# A nanobody against a DinB family protein

The surface this nanobody covers is mostly helical, with glutamines set among alanine, valine, leucine and isoleucine side chains. It belongs to a DinB family protein from Terrabacteria group bacterium ANGP1. All structures here are modeled, so every effect on binding is a prediction rather than a measurement.

Target sequence: MQLCRSTKRPSSGQGGGNVEDRALIQQQLAVSHQIVKQCLGDITEGEAGRVQAAILTPVVWQIGHLALTNTNFIQRAGATSGVTLPARYPELFKTGTGGPANYPPLSEVVKAFDDTHAALMRTVAETKLETPAEGPRGLWKNYSEMFSFANTHRWYHIGKINSLRALLGKPRLFG

Starting nanobody: EVQLVESGGGLVQAGGSLRLSCVASGINISRDFMAWYRQPPGNERDWVATIFGKITVYADSVKGRFTVSRDNAKNTLYLQMNSLEPEDTATYYCWDQAQGIWGQGTLVTVSS

Structure prediction before any mutation:
Amino acid sequence: MQLCRSTKRPSSGQGGGNVEDRALIQQQLAVSHQIVKQCLGDITEGEAGRVQAAILTPVVWQIGHLALTNTNFIQRAGATSGVTLPARYPELFKTGTGGPANYPPLSEVVKAFDDTHAALMRTVAETKLETPAEGPRGLWKNYSEMFSFANTHRWYHIGKINSLRALLGKPRLFG
Amino acid sequence: EVQLVESGGGLVQAGGSLRLSCVASGINISRDFMAWYRQPPGNERDWVATIFGKITVYADSVKGRFTVSRDNAKNTLYLQMNSLEPEDTATYYCWDQAQGIWGQGTLVTVSS
């Protein structure tokens, strides 16, 4: 049997698995953040709020929800974001919402997403990633896994945004 | 036999520029998720830049100064580093996510 280099990624050293996890999580979140921004580049304010089917939340909702959940992950890590979201955001963008509403402009909501993303990145940089944490339904067992799930959650919503783009007649960005 | 080899590091004065290369052999990197990381002396490895298809993404500390690119014909990843600062001093590594492999690194030292 060939002695494979399957373990050739340098370990981050003694007690240092956190080092590679941290840099990888930061890279993943930075990429998903940029992908969201690129998905929005040709979306007008009118298109952002468009409800395209009774059960489909609009583009602006997807972004506001990501902004809100950035702050939720920060709070779950025992940190504060230093970002004050507008008072309406929890009721507008929490899970289970997204019907017709007087949504803020996409430009405001994108700024909130950018600001809370930056705060989340700082939290990842400062957090002891091995700290035990129990996610809902066992989704994570420590902060490293929780922040990895934050990226998974973003890709779920990127998929929804890509579908909404198709319904708006926008070009395919990937896949 | 799969290998990533970085080169182009060296000593440079603050404000200067360097171009790093990462040549791949045994694999084709043309569509891979590729990244540059760096490890400052005595510190953990930090993410620098990523390229995926036509998408490039940068750490805030290097945005506007560094450019990642790929030459598919040469199977080579590049990092153009401009306006270098002493804080950029580190060993720079390229990384291929699909293969889970690192290069050996190339040292960049930025003097004041």
């Amino acid at each position: 049997m060939q002695l494979c280099r399957s373990t050739k990624r340098p370990s981050s050293g003694q007690g240092g698995g956190n080092v590679e996890d941290r840099a990888l999580i930061q890279q993943q979140l930075a990429v998903s953040h940029q992908i969201v921004k690129q998905c929005l580049g040709d979306i007008t304010e009118g298109e952002a709020g468009r409800v395209q089917a009774a059960i489909l939340t609009p583009v602006v909702w997807q972004i506001g929800h990501l902004a809100l959940t950035n702050t939720n992950f920060i709070q779950r890590a025992g940190a504060t974001s230093g970002v004050t979201l507008p008072a309406r955001y929890p009721e507008l963008f929490k899970t289970g919402t997204g019907g017709p509403a007087n949504y803020p402009p996409l430009s405001e909501v994108v700024k909130a997403f950018d600001d809370t993303h930056a705060a989340l990145m700082r939290t990842v940089a400062e957090t002891k990633l091995e700290t035990p944490a129990e996610g809902p339904r066992g989704l994570w067992k420590n902060y490293s896994e929780m922040f990895s799930f934050a990226n998974t959650h973003r890709w779920y919503h990127i998929g929804k945004i890509n579908s909404l783009r198709a319904l708006l007649g926008k070009p395919r960005l990937f896949g | 036999e799969v290998q990533l080899v970085e080169s182009g590091g060296g000593l440079v004065q603050a404000g200067g520029s360097l171009r790093l290369s990462c040549v791949a052999s045994g694999i084709n990197i043309s569509r891979d998720f590729m990244a540059w990381y760096r490890q400052p002396p005595g510190n953990e490895r930090d993410w620098v830049a990523t390229i995926f298809g036509k998408i490039t993404v940068y750490a805030d500390s290097v945005k506007g100064r560094f450019t990642v690119s790929r030459d598919n014909a040469k199977n080579t990843l590049y990092l153009q580093m401009n306006s270098l600062e002493p804080e950029d001093t580190a060993t720079y590594y390229c990384w291929d996510q699909a293969q889970g492999i690192w290069g050996q690194g190339t040292l960049v030292t930025v003097s004041s």

Numbering runs sequentially along each chain, not by an antibody scheme. Edits always belong to the binder, whose three variable loops are CDR1, CDR2 and CDR3. Each variant is built on and compared with the template, the best design up to that point.

## The helical face and CDR3

Q: Do V57L, Q97A and G100I together compromise predicted binding?

A: Yes, severely. In the template, CDR2's Val57 rests against target Ala30, Val31 and Gln34. In CDR3, Gln97 grazes target Gln27, and Gly100 has no lasting partner. The variant cannot be placed reliably. Leucine may crowd the helix, but any of the edits could be responsible.

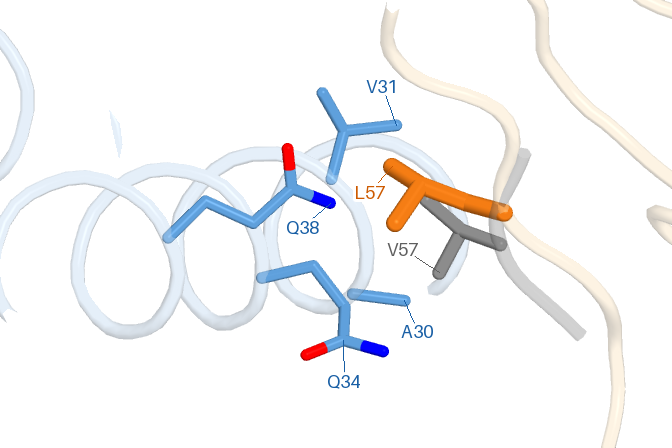
V57L beside target Ala30, Val31, Gln34 and Gln38, with the old side chain gray, the new one orange and target residues blue. Each close-up shows one of several predicted models, with close polar atoms joined by dashes; a bond that most other predictions lack is treated as absent in the text.

Q: Is G100D likely to strengthen binding?

A: No, it is predicted to be about neutral. Where glycine has no regular contact, aspartate brushes target Arg5 and Ser6. An acid can pair with arginine, but this encounter seems too glancing to matter. The template stays.

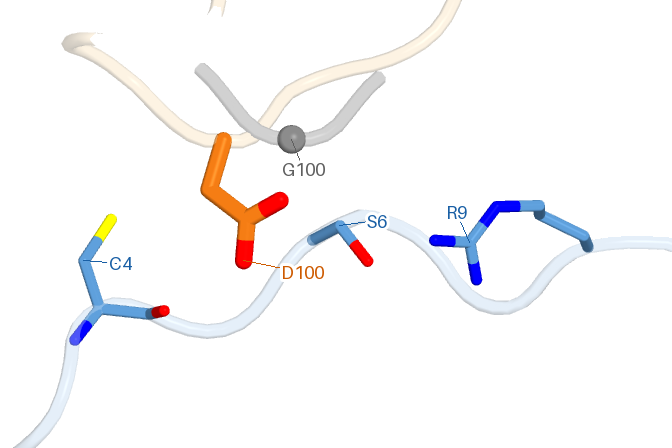
G100D with target Cys4, Ser6 and Arg9.

Q: In predicted binding, is the variant with D32S and I55L an improvement or a regression?

A: A regression. CDR1's Asp32 has no stable partner, whereas CDR2's Ile55 lies against target Ile35 and Gln38. The variant has no dependable pose. Reshaping that contact is a plausible cause, though this pair alone cannot separate the edits.

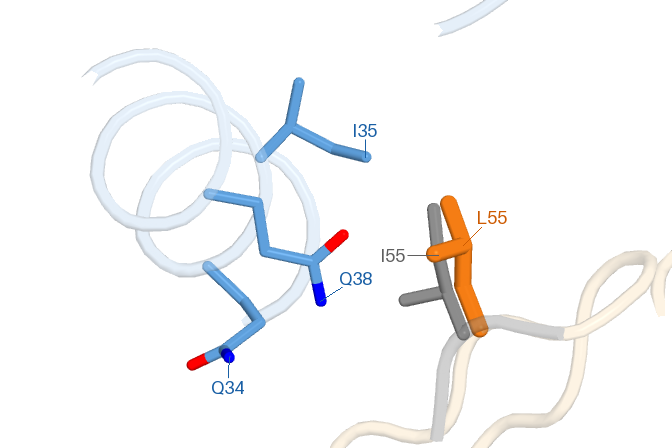
I55L near target Gln34, Ile35 and Gln38, with the variant laid onto the template's pose.

## CDR1, CDR2 and their neighbors

Q: Is the variant with F33I and T56L predicted to bind more tightly or more loosely than the template?

A: More tightly, and it becomes the template. CDR1's Phe33 leans on target Gln27 and Val31, while isoleucine only skims Gln27. In CDR2, leucine gives up Thr56's faint contact with target Gln34. Meanwhile, binder Thr50 gains packing against Gln27, and binder Ile55 against Gln34. Removing the ring may let CDR2 settle closer, but neither edit is tested alone.

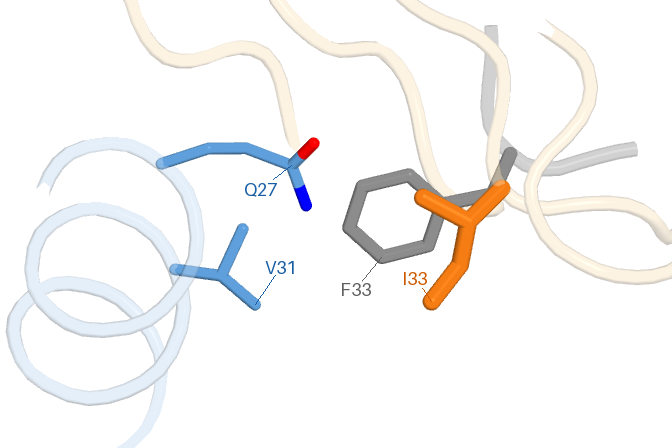
F33I with target Gln27 and Val31.

Q: Does I101V compromise predicted binding?

A: No, it is essentially intact. Neither isoleucine nor valine at this CDR3 position keeps hold of the target, so losing a methyl group probably costs little. The template is unchanged.

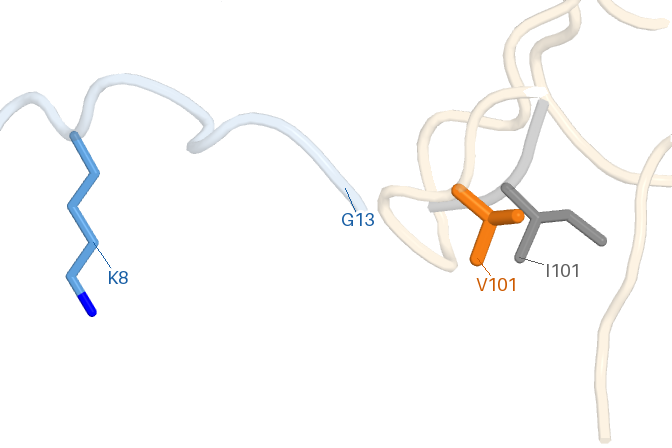
I101V with target Lys8 and Gly13.

Q: Is I55L on its own likely to strengthen binding?

A: No, it is predicted to weaken it. Binder Ile55 spans target Gln34, Ile35 and Gln38. Leucine keeps Gln34 and Ile35 but loses Gln38, and the pose shifts. Since these side chains are isomers, shape is the likely issue: branching next to the backbone seems to fit better. This may also explain the loss with D32S and I55L.

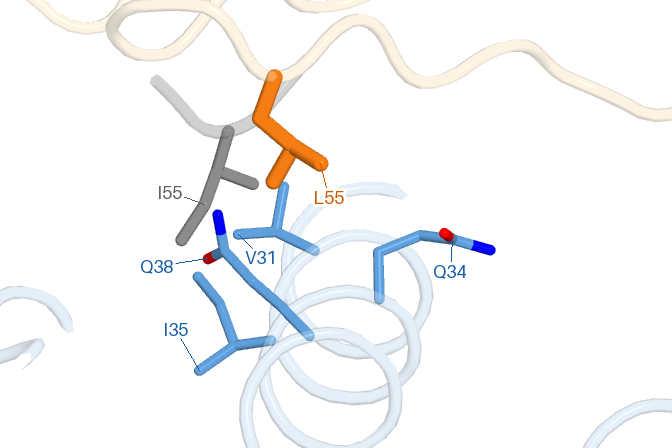
I55L with target Val31, Gln34, Ile35 and Gln38.

Q: Are F52R and W95S together a predicted improvement or a regression?

A: A large regression. CDR2's Phe52 lightly touches target Val31, and CDR3's Trp95 covers target Leu24. With both rings replaced, no trustworthy pose emerges. A charge near valine and a small hydroxyl facing leucine both look like poor matches, but their shares of the loss are unknown.

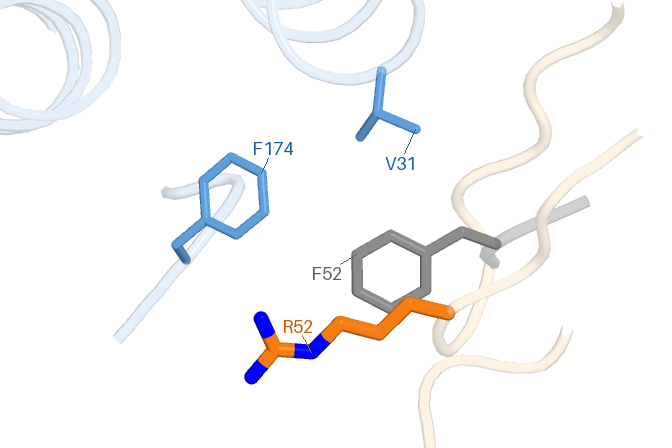
F52R with target Val31 and Phe174.

## Around target Gln27 and Val31

Q: With T50I, V57R and G100L, is modeled binding tighter or looser?

A: Much looser. In the template, CDR2's Thr50 sits against target Gln27, Val57 meets target Ala30, Val31 and Gln34, and Gly100 is unengaged. The variant's placement is uncertain. Isoleucine removes a hydroxyl beside a glutamine, and arginine brings length and charge to a largely nonpolar patch. Either could hurt, as could leucine's constraint on CDR3.

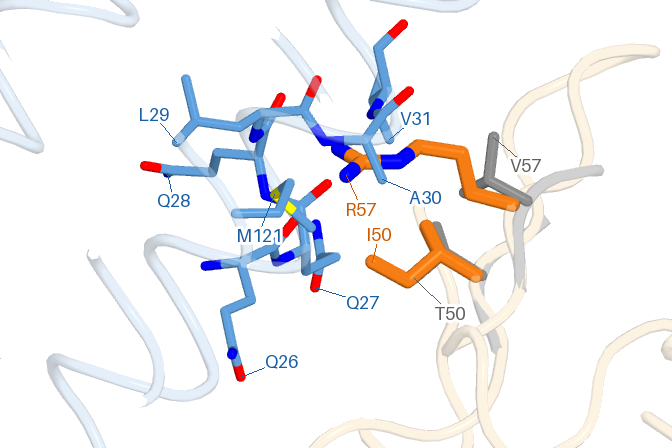
V57R and T50I by target residues Gln26 through Val31 and Met121, with the variant laid onto the template's pose.

Q: Do F52H and G100I compromise predicted binding?

A: Yes, heavily. Histidine loses Phe52's light contact with target Val31. Ile100, unlike glycine, engages the target, at Asn18, and binder framework residue Trp102 joins it there as the pose shifts. New contacts need not mean a better design, perhaps because they come with a less favorable orientation.

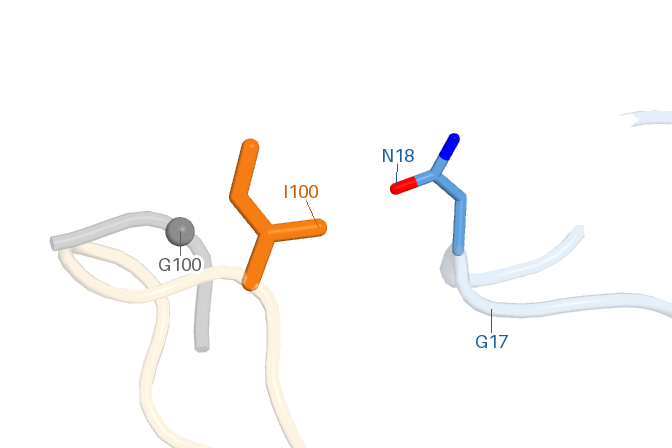
G100I with target Gly17 and Asn18.

Q: Is A35L likely to strengthen binding?

A: No, it is predicted to weaken it greatly. Binder Ala35, at the end of CDR1, just reaches target Gln27. With leucine there, the complex cannot be modeled with confidence. This lone edit suggests there is little room beside the glutamine.

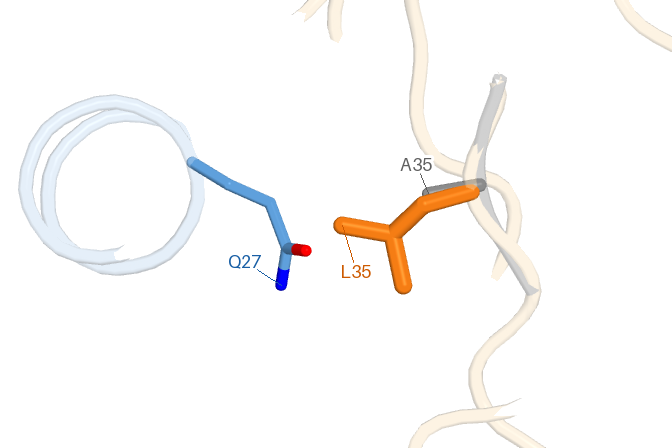
A35L beside target Gln27, with the variant laid onto the template's pose.

Q: Is the variant with V57W and I101W a predicted improvement or a regression?

A: A steep regression. Binder Val57 fits against target Ala30, Val31 and Gln34, while Ile101 has no persistent contact. The variant finds no convincing pose. Leucine, arginine and tryptophan at 57 all accompany large losses, which suggests limited space, although each comes with other edits.

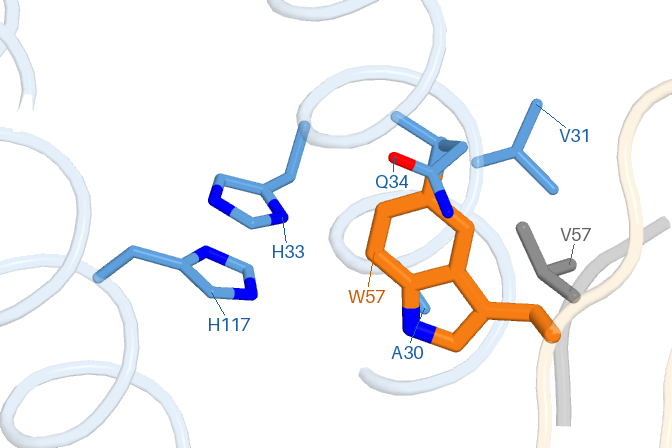
V57W with target Ala30, Val31, His33, Gln34 and His117.

## Position 52 and the CDR3 tip

Q: Is the F52W variant expected to bind more tightly or more loosely?

A: More tightly, and it takes over as template. Binder Phe52 only grazes target Val31, but tryptophan lies against Val31, Ile35 and Trp155. Its broader ring apparently reaches a hydrophobic patch that phenylalanine falls short of. That fits the poor showing of the variants carrying the more polar arginine or histidine here.

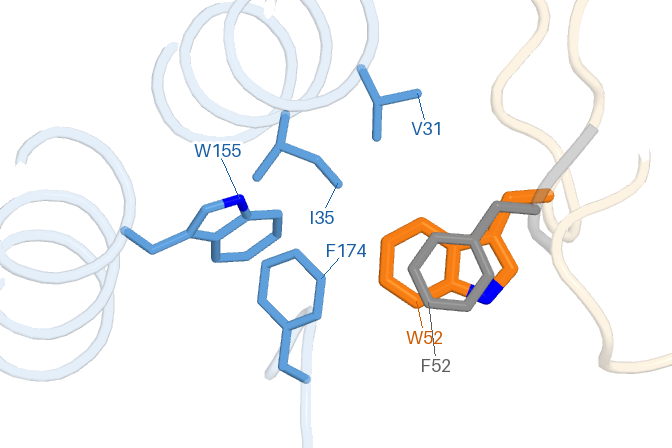
F52W with target Val31, Ile35, Trp155 and Phe174.

Q: Do Q99N, G100D and I101V together compromise predicted binding?

A: They don't; they strengthen it, and all are carried forward. CDR3 positions 99 and 101 have no settled partner before or after, while Asp100, unlike glycine, brushes target Arg9. Charge attraction may help, but the contacts explain little. G100D and I101V are each neutral on earlier templates, and Q99N is never tested alone, so no single edit earns the credit.

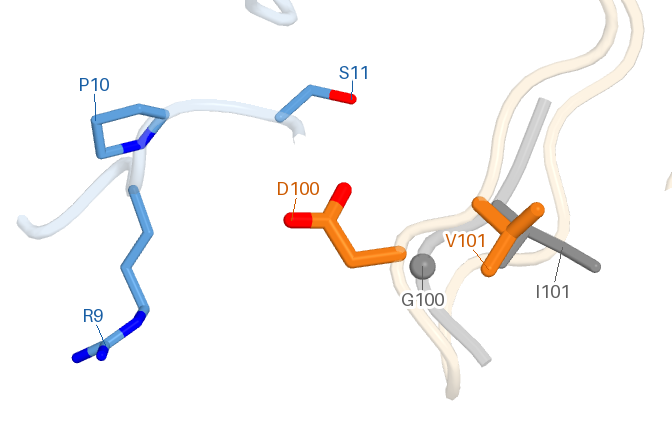
G100D and I101V with target Arg9, Pro10 and Ser11.

## The helix from Leu24 to Gln38

Q: Are A35S, T50R and D100E likely to strengthen binding?

A: No, a sharp weakening is predicted. In the template, binder Thr50 both nestles against and hydrogen-bonds to target Gln27, Ala35 skims that same residue, and Asp100 grazes target Arg9. The variant lacks a reliable pose. Serine and glutamate are modest changes, so arginine crowding Gln27 is a reasonable but unproven suspect.

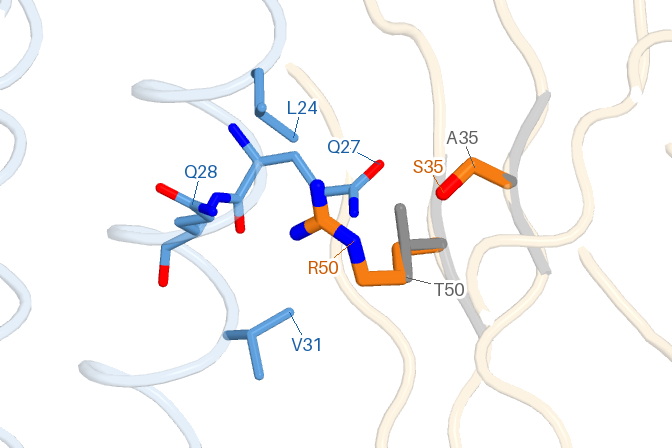
T50R and A35S near target Leu24, Gln27, Gln28 and Val31, with the variant laid onto the template's pose.

Q: In modeled binding, do A35M, T50Y and I55H make an improvement or a regression?

A: A major regression, with no credible pose. Methionine and tyrosine add bulk where binder Ala35 and Thr50 meet target Gln27. Histidine puts a polar ring where Ile55 meets target Gln34, Ile35 and Gln38. Any of these could spoil the fit.

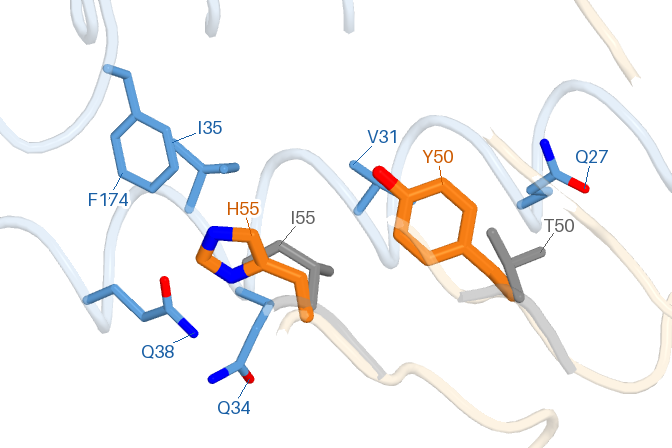
T50Y and I55H near target Gln27, Val31, Gln34, Ile35, Gln38 and Phe174, with the variant laid onto the template's pose.

Q: With I55S and W95I, is predicted binding tighter or looser?

A: Far looser. Serine lacks the nonpolar surface that binder Ile55 offers target Gln34, Ile35 and Gln38, and isoleucine may not reach target Leu24 as Trp95 does. The variant's position is unresolved, plausibly because both ends of the helical contact are thinned at once.

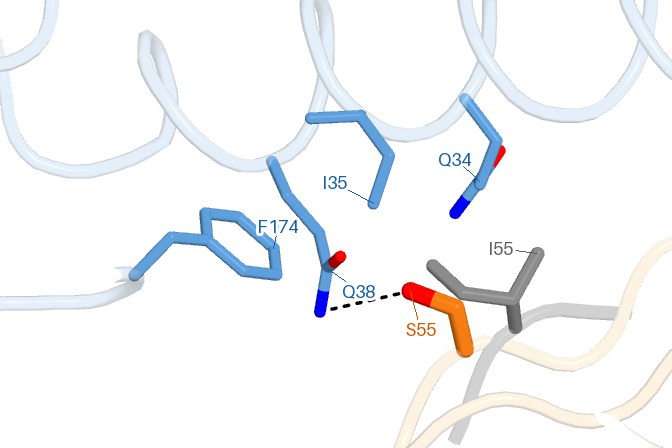
I55S with target Gln34, Ile35, Gln38 and Phe174.

Q: Do I33H, A35D and W95I compromise predicted binding?

A: Yes, badly. Binder Ile33 and Ala35 both lightly touch target Gln27, and Trp95 rests on target Leu24. The variant yields no dependable pose. Burying aspartate's charge could be costly, as could losing the tryptophan, but the effects cannot be separated.

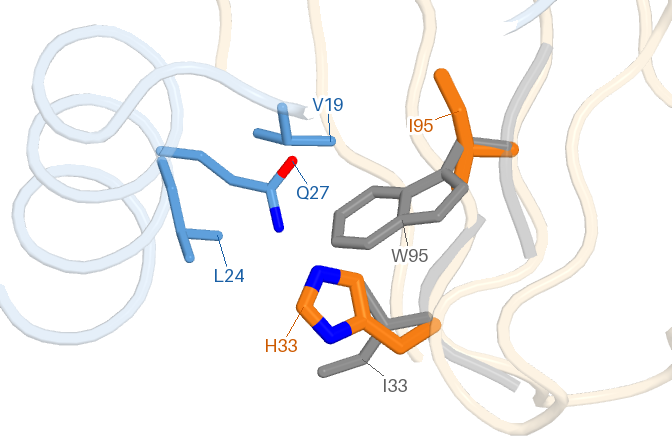
W95I and I33H with target Val19, Leu24 and Gln27.

## The interface as a whole

The best design carries F33I, F52W, T56L, Q99N, G100D and I101V. It is predicted to bind far better than the starting nanobody, with a confidently modeled interface.

Final nanobody: EVQLVESGGGLVQAGGSLRLSCVASGINISRDIMAWYRQPPGNERDWVATIWGKILVYADSVKGRFTVSRDNAKNTLYLQMNSLEPEDTATYYCWDQANDVWGQGTLVTVSS

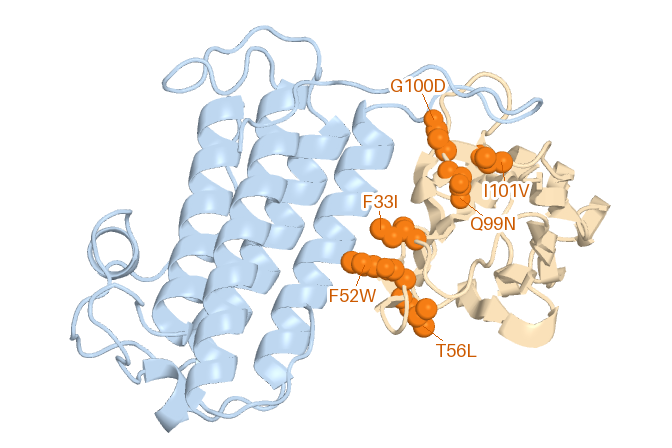
The final complex, with the target pale blue, the binder pale orange and side chains that differ from the start as orange spheres.

The predictions favor a binder that meets target Gln27 with hydrogen bonds and surrounds it with close packing. Binder Tyr37, Thr50 and Gln97 supply those bonds. The framework helps with the packing, Tyr37 against target Ala23, and Trp47 against Ala23, Gln26, Gln27 and Ala30.

Along the helix, the predictions favor broad aromatics at binder positions 52 and 95: tryptophan for target Val31, Ile35 and Trp155, and tryptophan again for Leu24. Between and beside the target's glutamines they favor compact, beta-branched side chains, with Val57 against Ala30, Val31 and Gln34, and Ile55 against Gln34, Ile35 and Gln38. Binder position 35 appears best kept as alanine.

The clearest edits to avoid are leucine at 35 or 55, each unfavorable alone. Larger residues at 50 or 57, polar ones at 52 or 55, and smaller ones at 95 also accompany predicted losses, though only in combination with other edits. Positions 99 to 101 accept some change, but variants with bulky hydrophobic residues at 100 fare poorly, and the modeled interface rests mainly on the helical face.